# Designing an antibody Fv against ribonuclease VapC

The target is ribonuclease VapC from Chloroflexota.

Target sequence: MTYLVDSDWVADYLKGRPGAVTLLDRLFPDGIAISIVTFAEVCEGIYYGRDPKRNEQIFRRFLEGVIVVGISRPIARRFALIRGNLRAKGQLIPQPDLFIAATALHHRFTLLTRNAKDFERIHDLKLYQSELPAG

Starting Fv, with heavy (H:) and light (L:) chains each numbered sequentially: VH: EVQLVQSGAEVKKPGESLKISCKGSGYIFTSYWIGWVRQMPGKGLEWMGIIYPDDSDTRYSPSFQGQVTISADKSISTAYLQWSSLKASDTAMYYCAREDPLRFAFEFWGQGTLVTVSS VL: DIVMTQSPDSLAVSLGERATINCKSSQSLLTLLLGQDLLAWYQQKPGQPPKLLIYWASTRASGVPDRFSGSGSGTDFTLTISSLQAEDVAVYYCQQSKGGHATFGQGTKVEIK

Predicted starting complex, target first:
């Protein structure tokens, strides 16, 4: 079972928050992946945040332990189907989140997120249920 | 140059309150954890807790949970260690130290603040 | 939660000889994602704050002489001073940072024999 980790969990890990460090370390034997969308969101936070050179070095070290997953044509098609369905119901969520969801669905990954509320709307998406505190 | 400068020595009586400080300079204060370490006279080092000043995320050793308060004021790059009611057993040297997030080590240390609590 | 035990409690070594300090943790300190043991070594000379020597079990901090080396993984760790100098008289502490809160070993005093 591979876990697709969103940007909030990655950011907490990069800050060394004990809860995030403990959880991602525990899940690592099963496989840790991030979407290329999550990669981009973390990079934005680094480039336009404080101390970008140091934070880029930290992120580079994190990336040695994970798989970055791109957006393929099948993932893009799934994104389109999910988005159209949610639009018809008046339940749209941000497009970056929809790409993350489409990635998880295509690869049958379990999504690790702090924002389960938005993702619960998406049929068949597996969400990691964590009892651990955020950090 | 990274520096952590602590407030001066304190002599107190049991039951009094106290707040000591640790001012960071020469680096981005909100990018690192600040930890507090106790050393009782003639004894070893004791990890008390850490704070991430950007959002005040604070973690305590179980031995110190509820015994002290760790806080920070990021507008003046200062961390604090605070007691509401001192005990004689709080007599010790107290260090602040900066921890790098993924190295998990105290790379820079303050000079220490000696706190003496006696009746 | 994680108990750190150093041995010996004190150590006397002749100048120029090897000093060896052991540290054992009650749980593995290896992080699988980072691939690093979250163990550090500190030196504390009398009247001074501690100084970081080693982090990630074996990585020397900036400015630390080559005679200091760290080794081990998991639960068993060693600090080695390959050729003891007079200025190395100090108390040495190991520290774990993998638990929800960090803990120090009890310390090892190193003296000249």
């Amino acid at each position: 079972m591979t876990y697709l980790v969103d940007s909030d969990w990655v950011a907490d890990y990069l800050k060394g928050r004990p809860g995030a460090v403990t959880l991602l370390d525990r899940l690592f034997p099963d496989g840790i992946a991030i979407s290329i969308v999550t990669f981009a969101e973390v990079c934005e936070g680094i480039y336009y945040g404080r101390d970008p050179k140091r934070n880029e070095q930290i992120f580079r070290r994190f990336l040695e332990g994970v798989i970055v997953v791109g957006i393929s044509r099948p993932i893009a098609r799934r994104f389109a189907l999910i988005r159209g369905n949610l639009r018809a119901k008046g339940q749209l969520i941000p497009q970056p989140d929809l790409f993350i969801a489409a990635t998880a669905l295509h690869h049958r990954f379990t999504l690790l997120t702090r924002n389960a509320k938005d993702f619960e709307r998406i049929h068949d998406l597996k969400l990691y249920q964590s009892e651990l505190p955020a950090g | 140059e990274v520096q952590l400068v602590q407030s001066g020595a304190e002599v107190k009586k049991p039951g009094e309150s106290l707040k000591i400080s640790c001012k960071g300079s020469g680096y981005i204060f909100t990018s690192y954890w600040i930890g507090w370490v106790r050393q009782m006279p003639g004894k070893g080092l004791e990890w008390m807790g850490i704070i991430y000043p950007d959002d005040s995320d604070t973690r305590y050793s179980p031995s110190f949970q509820g015994q002290v308060t760790i806080s920070a004021d990021k507008s003046i790059s200062t961390a604090y260690l605070q007691w509401s009611s001192l005990k004689a057993s709080d007599t010790a040297m107290y260090y602040c130290a900066r921890e790098d997030p993924l190295r998990f080590a105290f790379e820079f240390w303050g000079q220490g603040t000696l706190v003496t609590v006696s009746s | 939660d994680i108990v750190m035990t150093q041995s010996p409690d004190s150590l006397a070594v002749s100048l120029g000889e090897r000093a060896t300090i052991n540290c054992k943790s009650s749980q593995s300190l290896l992080t699988l994602l980072l691939g690093q043991d979250l163990l550090a070594w500190y030196q504390q000379k009398p009247g001074q704050p501690p100084k970081l020597l080693i982090y990630w079990a074996s990585t020397r901090a900036s400015g630390v002489p080559d005679r200091f080396s760290g080794s081990g993984s998991g639960t068993d760790f060693t600090l080695t001073i390959s050729s003891l100098q007079a200025e190395d008289v100090a108390v040495y502490y190991c520290q774990q940072s993998k638990g929800g809160h960090a803990t120090f070993g009890q310390g090892t005093k190193v003296e000249i024999k």

However plausible they look, all structures and binding effects here are computed, not measured.

## The heavy chain beside Arg61 and Arg54

If I had to sum up the prediction for H:p.Leu102Glu in a word, it'd be "better" than the starting design. In CDR-H3, H:Leu102 rests against the target's Ile58. Glutamate keeps that contact and also reaches the target's Arg61, packing against it and forming a salt bridge. The likely advantage is that one side chain serves both neighbours, with a short hydrocarbon stem for the isoleucine and a negative tip for the arginine.

Elsewhere, H:Trp33 picks up the target's Pro18, while L:Lys98 loses its salt bridge to the target's Asp25. This candidate becomes the current lead.

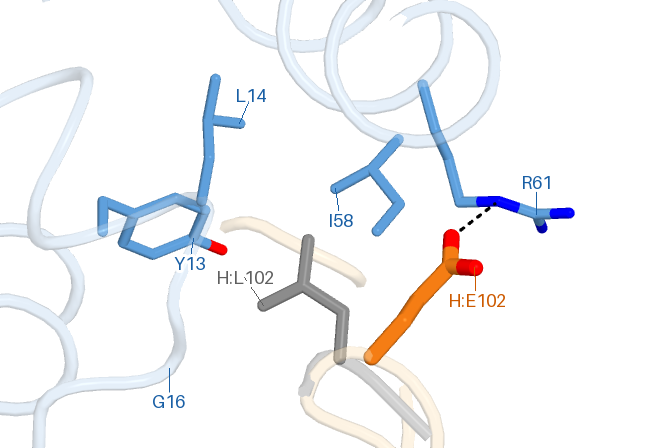
H:p.Leu102Glu with target residues Tyr13, Leu14, Gly16, Ile58 and Arg61, showing the old side chain in gray, the new one in orange and the target's residues in blue. These views use one predicted model apiece and draw its polar contacts as dashes; a bond that most other predictions lack is treated as absent in the text.

Next comes H:p.Tyr32Gln + L:p.Trp56Ala, and relative to the current lead, predicted binding deteriorates sharply. H:Tyr32 in CDR-H1 lies against the target's Arg54 and hydrogen-bonds to it, while L:Trp56 in CDR-L2 only grazes Arg61. With both rings gone, no reliable bound arrangement emerges, so there are no new contacts to inspect. Aromatic faces are often good partners for arginine, but the loss cannot be assigned to either substitution alone. Neither is kept.

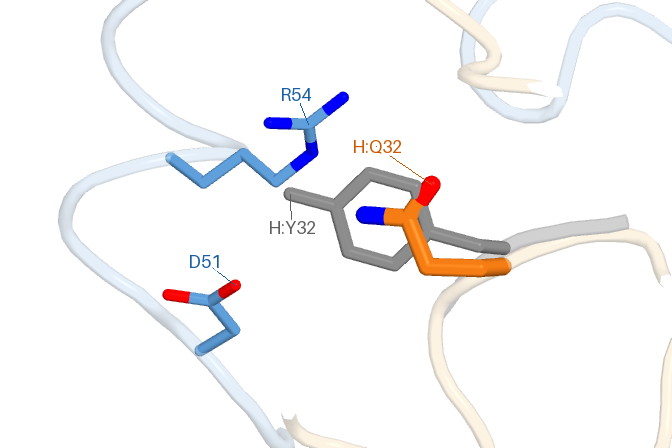
H:p.Tyr32Gln with target residues Asp51 and Arg54.

In the H:p.Pro101Leu variant, the binder's modelled hold on the target is much weaker. H:Pro101 in CDR-H3 nestles against the target's Lys15 and Arg54, and the leucine version cannot be placed on the target with any confidence. Proline is compact and restricts the backbone, so it may both fit this spot and set the shape of the loop that carries H:Glu102. Leucine offers hydrocarbon without that restraint. The proline stays.

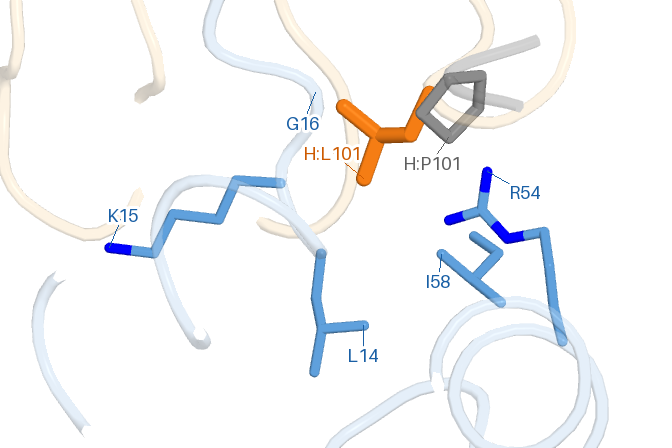
H:p.Pro101Leu with target residues Leu14, Lys15, Gly16, Arg54 and Ile58.

## CDR-L1 around Asp25 and Tyr13

L:p.Thr31Asn versus the current lead: far stronger, by prediction. L:Thr31 in CDR-L1 hardly reaches the target's Asp25, whereas asparagine settles against it. A neutral amide that extends a little farther than threonine is a reasonable neighbour for a carboxylate, although the modelled contact is packing and not a hydrogen bond.

The surroundings shift too. L:Lys98 regains its salt bridge to Asp25, and H:Trp33 adds the target's Gly16. L:Leu33 gains packing with the target's Leu24 but gives up a backbone hydrogen bond to Asp25. The size of the gain may therefore reflect a better seating of the whole Fv. L:Asn31 joins H:Glu102 in the current lead.

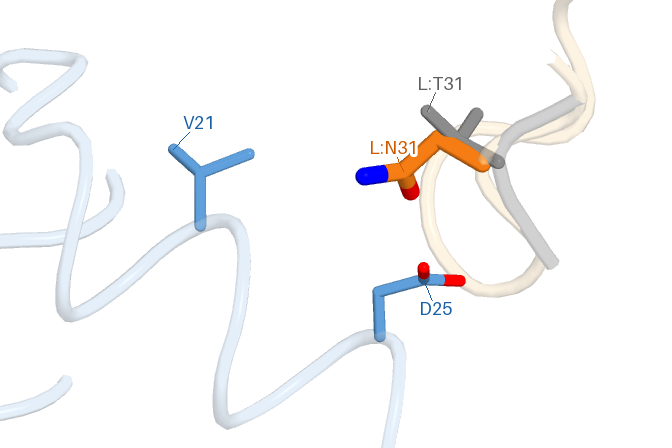
L:p.Thr31Asn with target residues Val21 and Asp25.

With L:p.Leu34Asn, the binder's hold on the target is expected to loosen. L:Leu34, also in CDR-L1, only brushes the target's Tyr13, and asparagine does the same, so the contacts do not explain the drop. Perhaps a polar amide is less comfortable than leucine beside this aromatic ring, or supports the loop less well. The lead keeps its leucine.

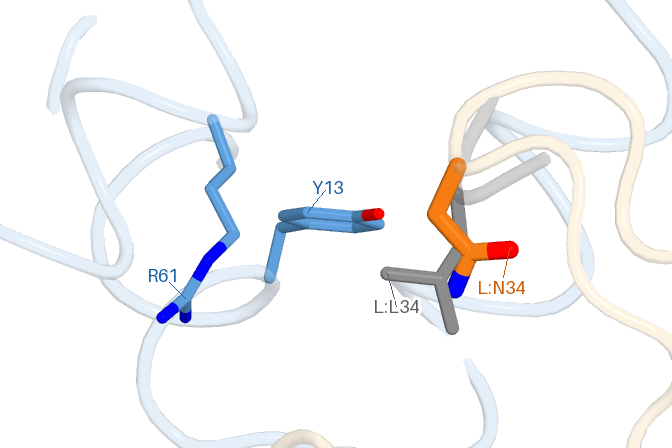
L:p.Leu34Asn with target residues Tyr13 and Arg61.

## Arg17 and the hydrophobic patch

For the H:p.Asp57Gln + L:p.Leu33Ile variant, predicted affinity falls steeply relative to the current lead. H:Asp57 in CDR-H2 forms a salt bridge with the target's Arg17. L:Leu33 in CDR-L1 sits in a largely hydrophobic patch made of the target's Tyr13, Leu24, Phe28, Phe62 and Gly65.

The variant yields no trustworthy complex, and either substitution could be responsible. Glutamine removes the charge that pairs with Arg17. Isoleucine is just as greasy as leucine, but it branches closer to the backbone and may not fit the same hollow. Both are dropped.

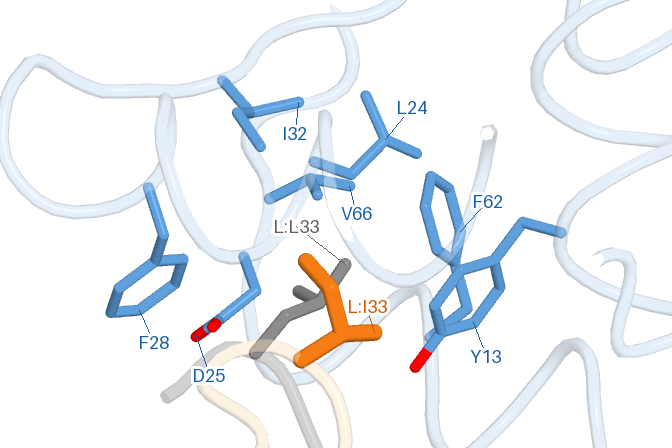
L:p.Leu33Ile, with the variant laid onto the earlier design's pose, beside target residues Tyr13, Leu24, Asp25, Phe28, Ile32, Phe62 and Val66.

## CDR-L1 against Asp25, Phe28 and Pro29

In a word, the prediction for H:p.Glu99Gln + L:p.Leu32Lys is "better". L:Leu32 in CDR-L1 packs against the target's Phe28 and Pro29, and its backbone hydrogen-bonds to Asp25. Lysine preserves all of this while adding packing and a salt bridge with Asp25. Its long stem can stand in for leucine as its charged end meets the acid.

Position H:99 in CDR-H3 makes no lasting contact with the target as either glutamate or glutamine, though removing a charge could matter indirectly. This candidate alone cannot say which substitution helps. Both pass into the current lead.

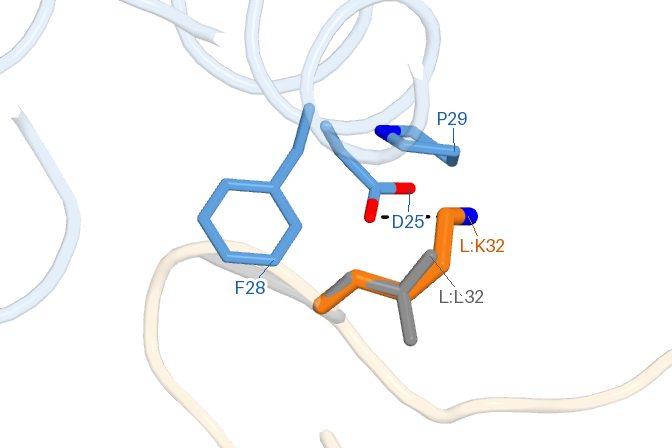
L:p.Leu32Lys with target residues Asp25, Phe28 and Pro29.

On to L:p.Lys32Ile, where computed binding deteriorates against the new lead. Isoleucine keeps the backbone hydrogen bond to Asp25 and the contact with Phe28. It loses lysine's salt bridge and packing with Asp25, and no longer reaches Pro29. Next door, L:Leu33 slips away from the target's Gly65. A side chain that branches right beside the backbone may sit awkwardly here and disturb its neighbour. Lysine is retained.

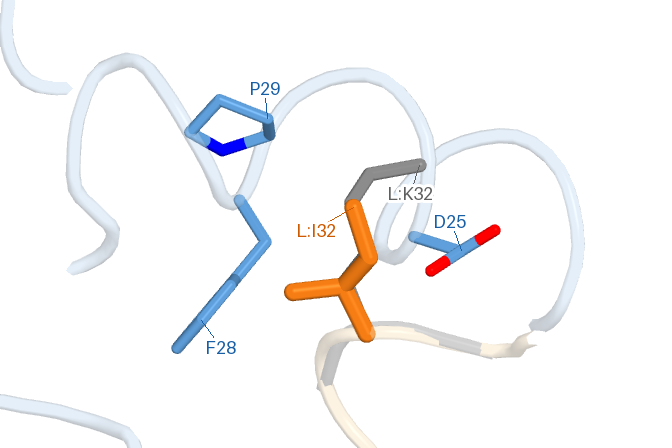
L:p.Lys32Ile with target residues Asp25, Phe28 and Pro29.

In the L:p.Lys32Leu variant, the predicted hold is essentially unchanged. Restoring the original leucine gives up the salt bridge and side-chain packing with Asp25, but keeps the backbone hydrogen bond and the contacts with both Phe28 and Pro29.

The salt bridge thus seems to add little, and isoleucine's trouble was more likely its shape than its lack of charge. Since this candidate still carries H:Gln99, it also hints that H:p.Glu99Gln contributed to the earlier paired gain, in a way the contacts do not reveal. The current lead stays as it is, with lysine.

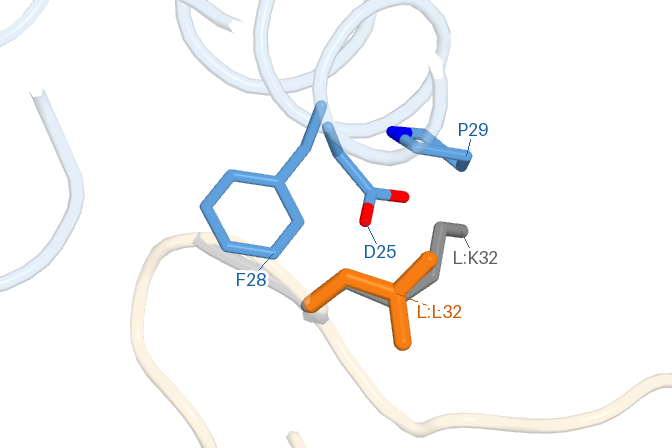
L:p.Lys32Leu with target residues Asp25, Phe28 and Pro29.

L:p.Lys32Pro versus the current lead: much weaker in the model. Proline touches Asp25 and Phe28, but the salt bridge, the Pro29 contact and the backbone hydrogen bond all disappear. Lysine, leucine and isoleucine each kept that hydrogen bond, and proline has no backbone NH to donate.

Its ring probably also reshapes the loop, since L:Asn31 loses Asp25 and L:Leu33 loses Leu24. A hydrogen bond gained between H:Tyr32 and the target's Arg54 does not make up for this, and the candidate is set aside.

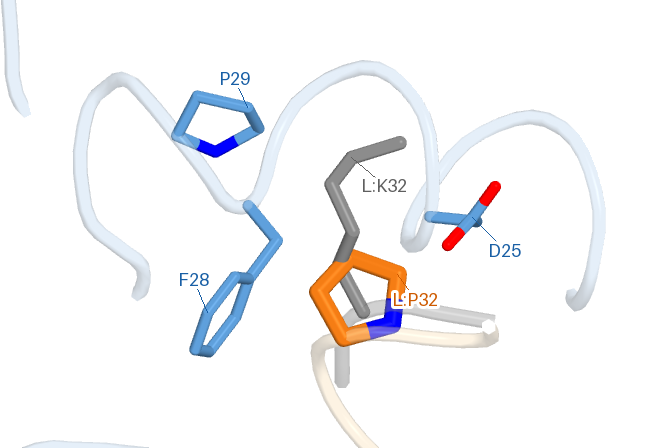
L:p.Lys32Pro with target residues Asp25, Phe28 and Pro29.

With L:p.Asn31Asp, the predicted hold loosens greatly. Aspartate is nearly the same size and shape as asparagine, but where the amide packed against the target's Asp25, two negative charges now sit close together. Repulsion is the natural reading, and new contacts from L:Leu34 and L:Trp56 to the target's Arg61 do not offset it. Of the three residues tried here, the predictions favor asparagine, which reaches Asp25 without sharing its charge. It remains in the lead.

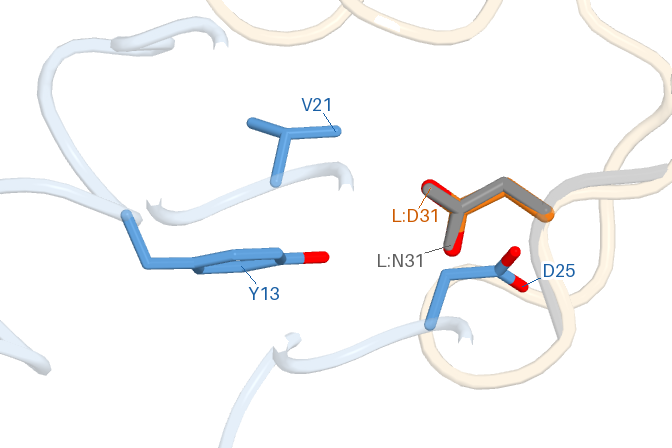
L:p.Asn31Asp with target residues Tyr13, Val21 and Asp25.

## The heavy chain along Lys15 to Val21

For the H:p.Asp55Ile variant, expected affinity falls far below that of the current lead. H:Asp55 in CDR-H2 joins H:Asp57 in forming salt bridges to the target's Arg17. With isoleucine, the model finds no convincing way to seat the binder. The substitution removes one of the arginine's two acidic partners and puts a branched hydrocarbon in a polar loop, so lost charge pairing and altered loop shape are both plausible causes. Aspartate stays.

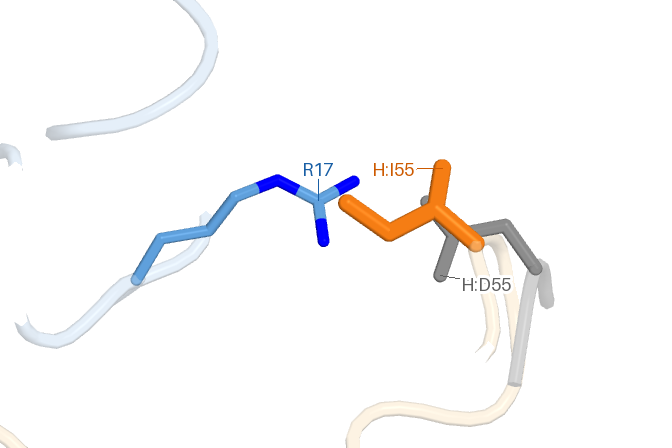
H:p.Asp55Ile, with the variant laid onto the earlier design's pose, beside the target's Arg17.

My one-word summary of the prediction for H:p.Phe104Leu would be "neutral". H:Phe104 in CDR-H3 lies against the target's Gly16 and Val21, and the smaller leucine only skims them. Loosening these contacts costs little, which suggests that this spot does not need an aromatic ring so long as a nonpolar side chain is nearby. With nothing gained, the lead keeps phenylalanine.

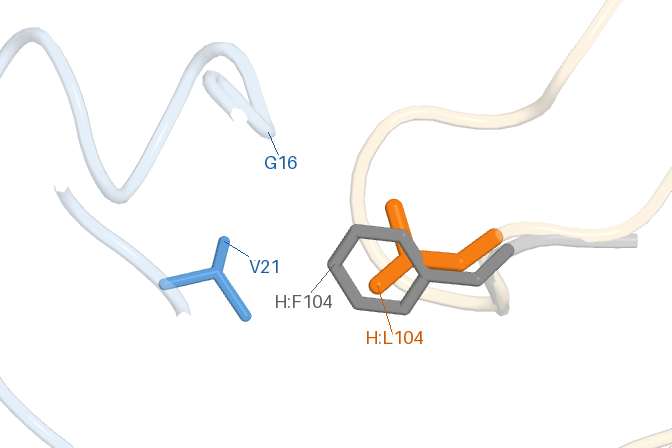
H:p.Phe104Leu with target residues Gly16 and Val21.

Turning to H:p.Trp33Asp, modelled binding deteriorates badly relative to the current lead. H:Trp33 in CDR-H1 hydrogen-bonds to the backbone of the target's Lys15 and spreads across Gly16, Arg17 and Pro18. The aspartate variant has no dependable bound structure.

An acid might look attractive so near a lysine and an arginine. However, it supplies neither the indole's broad surface nor its hydrogen-bond donor, and these appear to matter more here than charge. Tryptophan is kept.

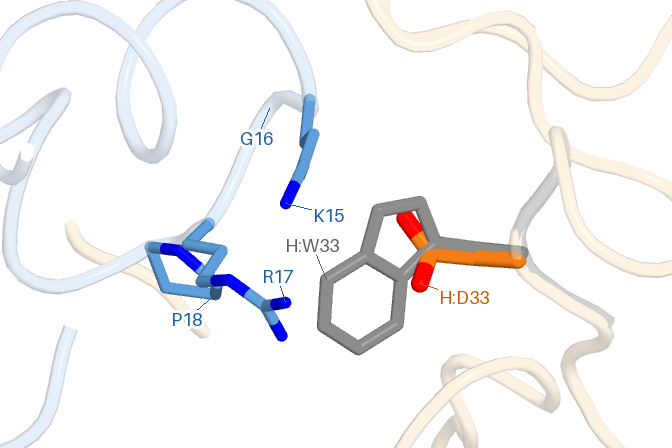
H:p.Trp33Asp, with the variant laid onto the earlier design's pose, beside target residues Lys15, Gly16, Arg17 and Pro18.

## CDR-H1 by Asp51 and Arg54

In the H:p.Tyr32Glu variant, the binder's computed hold is about the same. In the current lead, H:Tyr32 packs against the target's Arg54. Glutamate trades that for a salt bridge with the arginine, but also comes close to the target's negatively charged Asp51, and the effects may roughly cancel.

The ring is apparently not essential here. That raises some suspicion of L:p.Trp56Ala in the earlier pair, although glutamine lacks glutamate's charge and was never tried alone. The lead is unchanged.

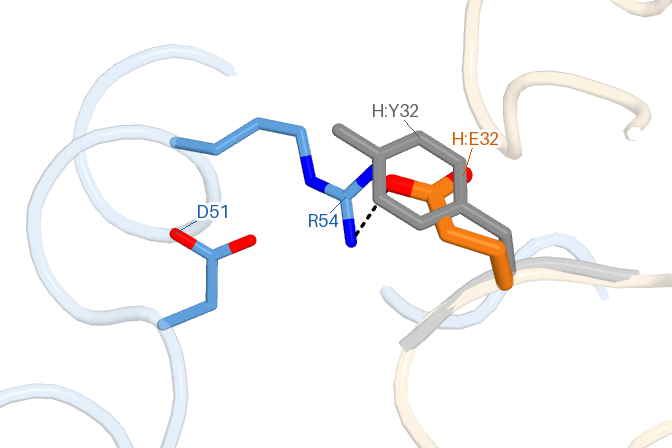
H:p.Tyr32Glu with target residues Asp51 and Arg54.

## The complex as a whole

The best design carries H:p.Glu99Gln + H:p.Leu102Glu + L:p.Thr31Asn + L:p.Leu32Lys. It is predicted to bind far better than the starting Fv, and its interface is modelled with confidence.

Final sequence: VH: EVQLVQSGAEVKKPGESLKISCKGSGYIFTSYWIGWVRQMPGKGLEWMGIIYPDDSDTRYSPSFQGQVTISADKSISTAYLQWSSLKASDTAMYYCARQDPERFAFEFWGQGTLVTVSS VL: DIVMTQSPDSLAVSLGERATINCKSSQSLLNKLLGQDLLAWYQQKPGQPPKLLIYWASTRASGVPDRFSGSGSGTDFTLTISSLQAEDVAVYYCQQSKGGHATFGQGTKVEIK

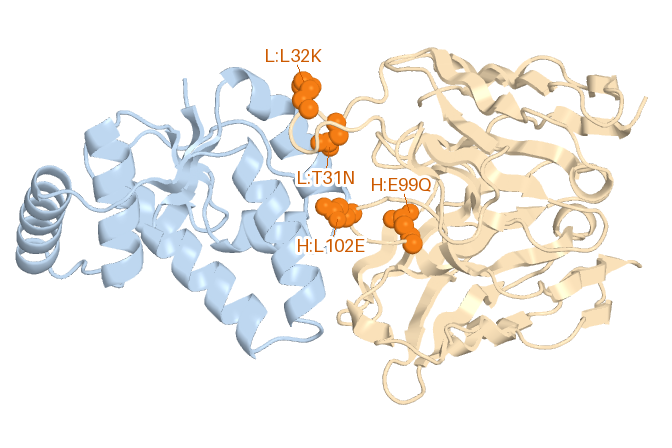
The whole final complex, with the target in pale blue, the binder in pale orange and the side chains that differ from the start as orange spheres.

## What VapC wants from a binder

Facing the target's arginines, the predictions favor well-placed acids: H:Glu102 for Arg61, and H:Asp55 and H:Asp57 for Arg17. The final model also pairs H:Asp54 with Arg50, though that position was not varied. Along the target's Lys15 to Pro18, they favor shape, with the broad, hydrogen-bonding ring of H:Trp33 and the compact H:Pro101.

Around the target's Asp25, they favor a neutral amide at L:31, with L:Lys98 supplying a positive charge. L:32 does best with lysine or leucine, which keep the backbone hydrogen bond and reach both Phe28 and Pro29. L:Leu33 fills the hydrophobic patch and is prudent to keep, although, like H:Asp57, it was changed only as part of a pair. H:Gln99 may help indirectly, and there is latitude for glutamate at H:32 and leucine at H:104.

The predictions argue against an acid at L:31, proline or isoleucine at L:32, and asparagine at L:34. They also warn against trading H:Trp33 for a small acid, H:Asp55 for a hydrophobe or H:Pro101 for leucine, and against removing the rings of H:Tyr32 and L:Trp56 together.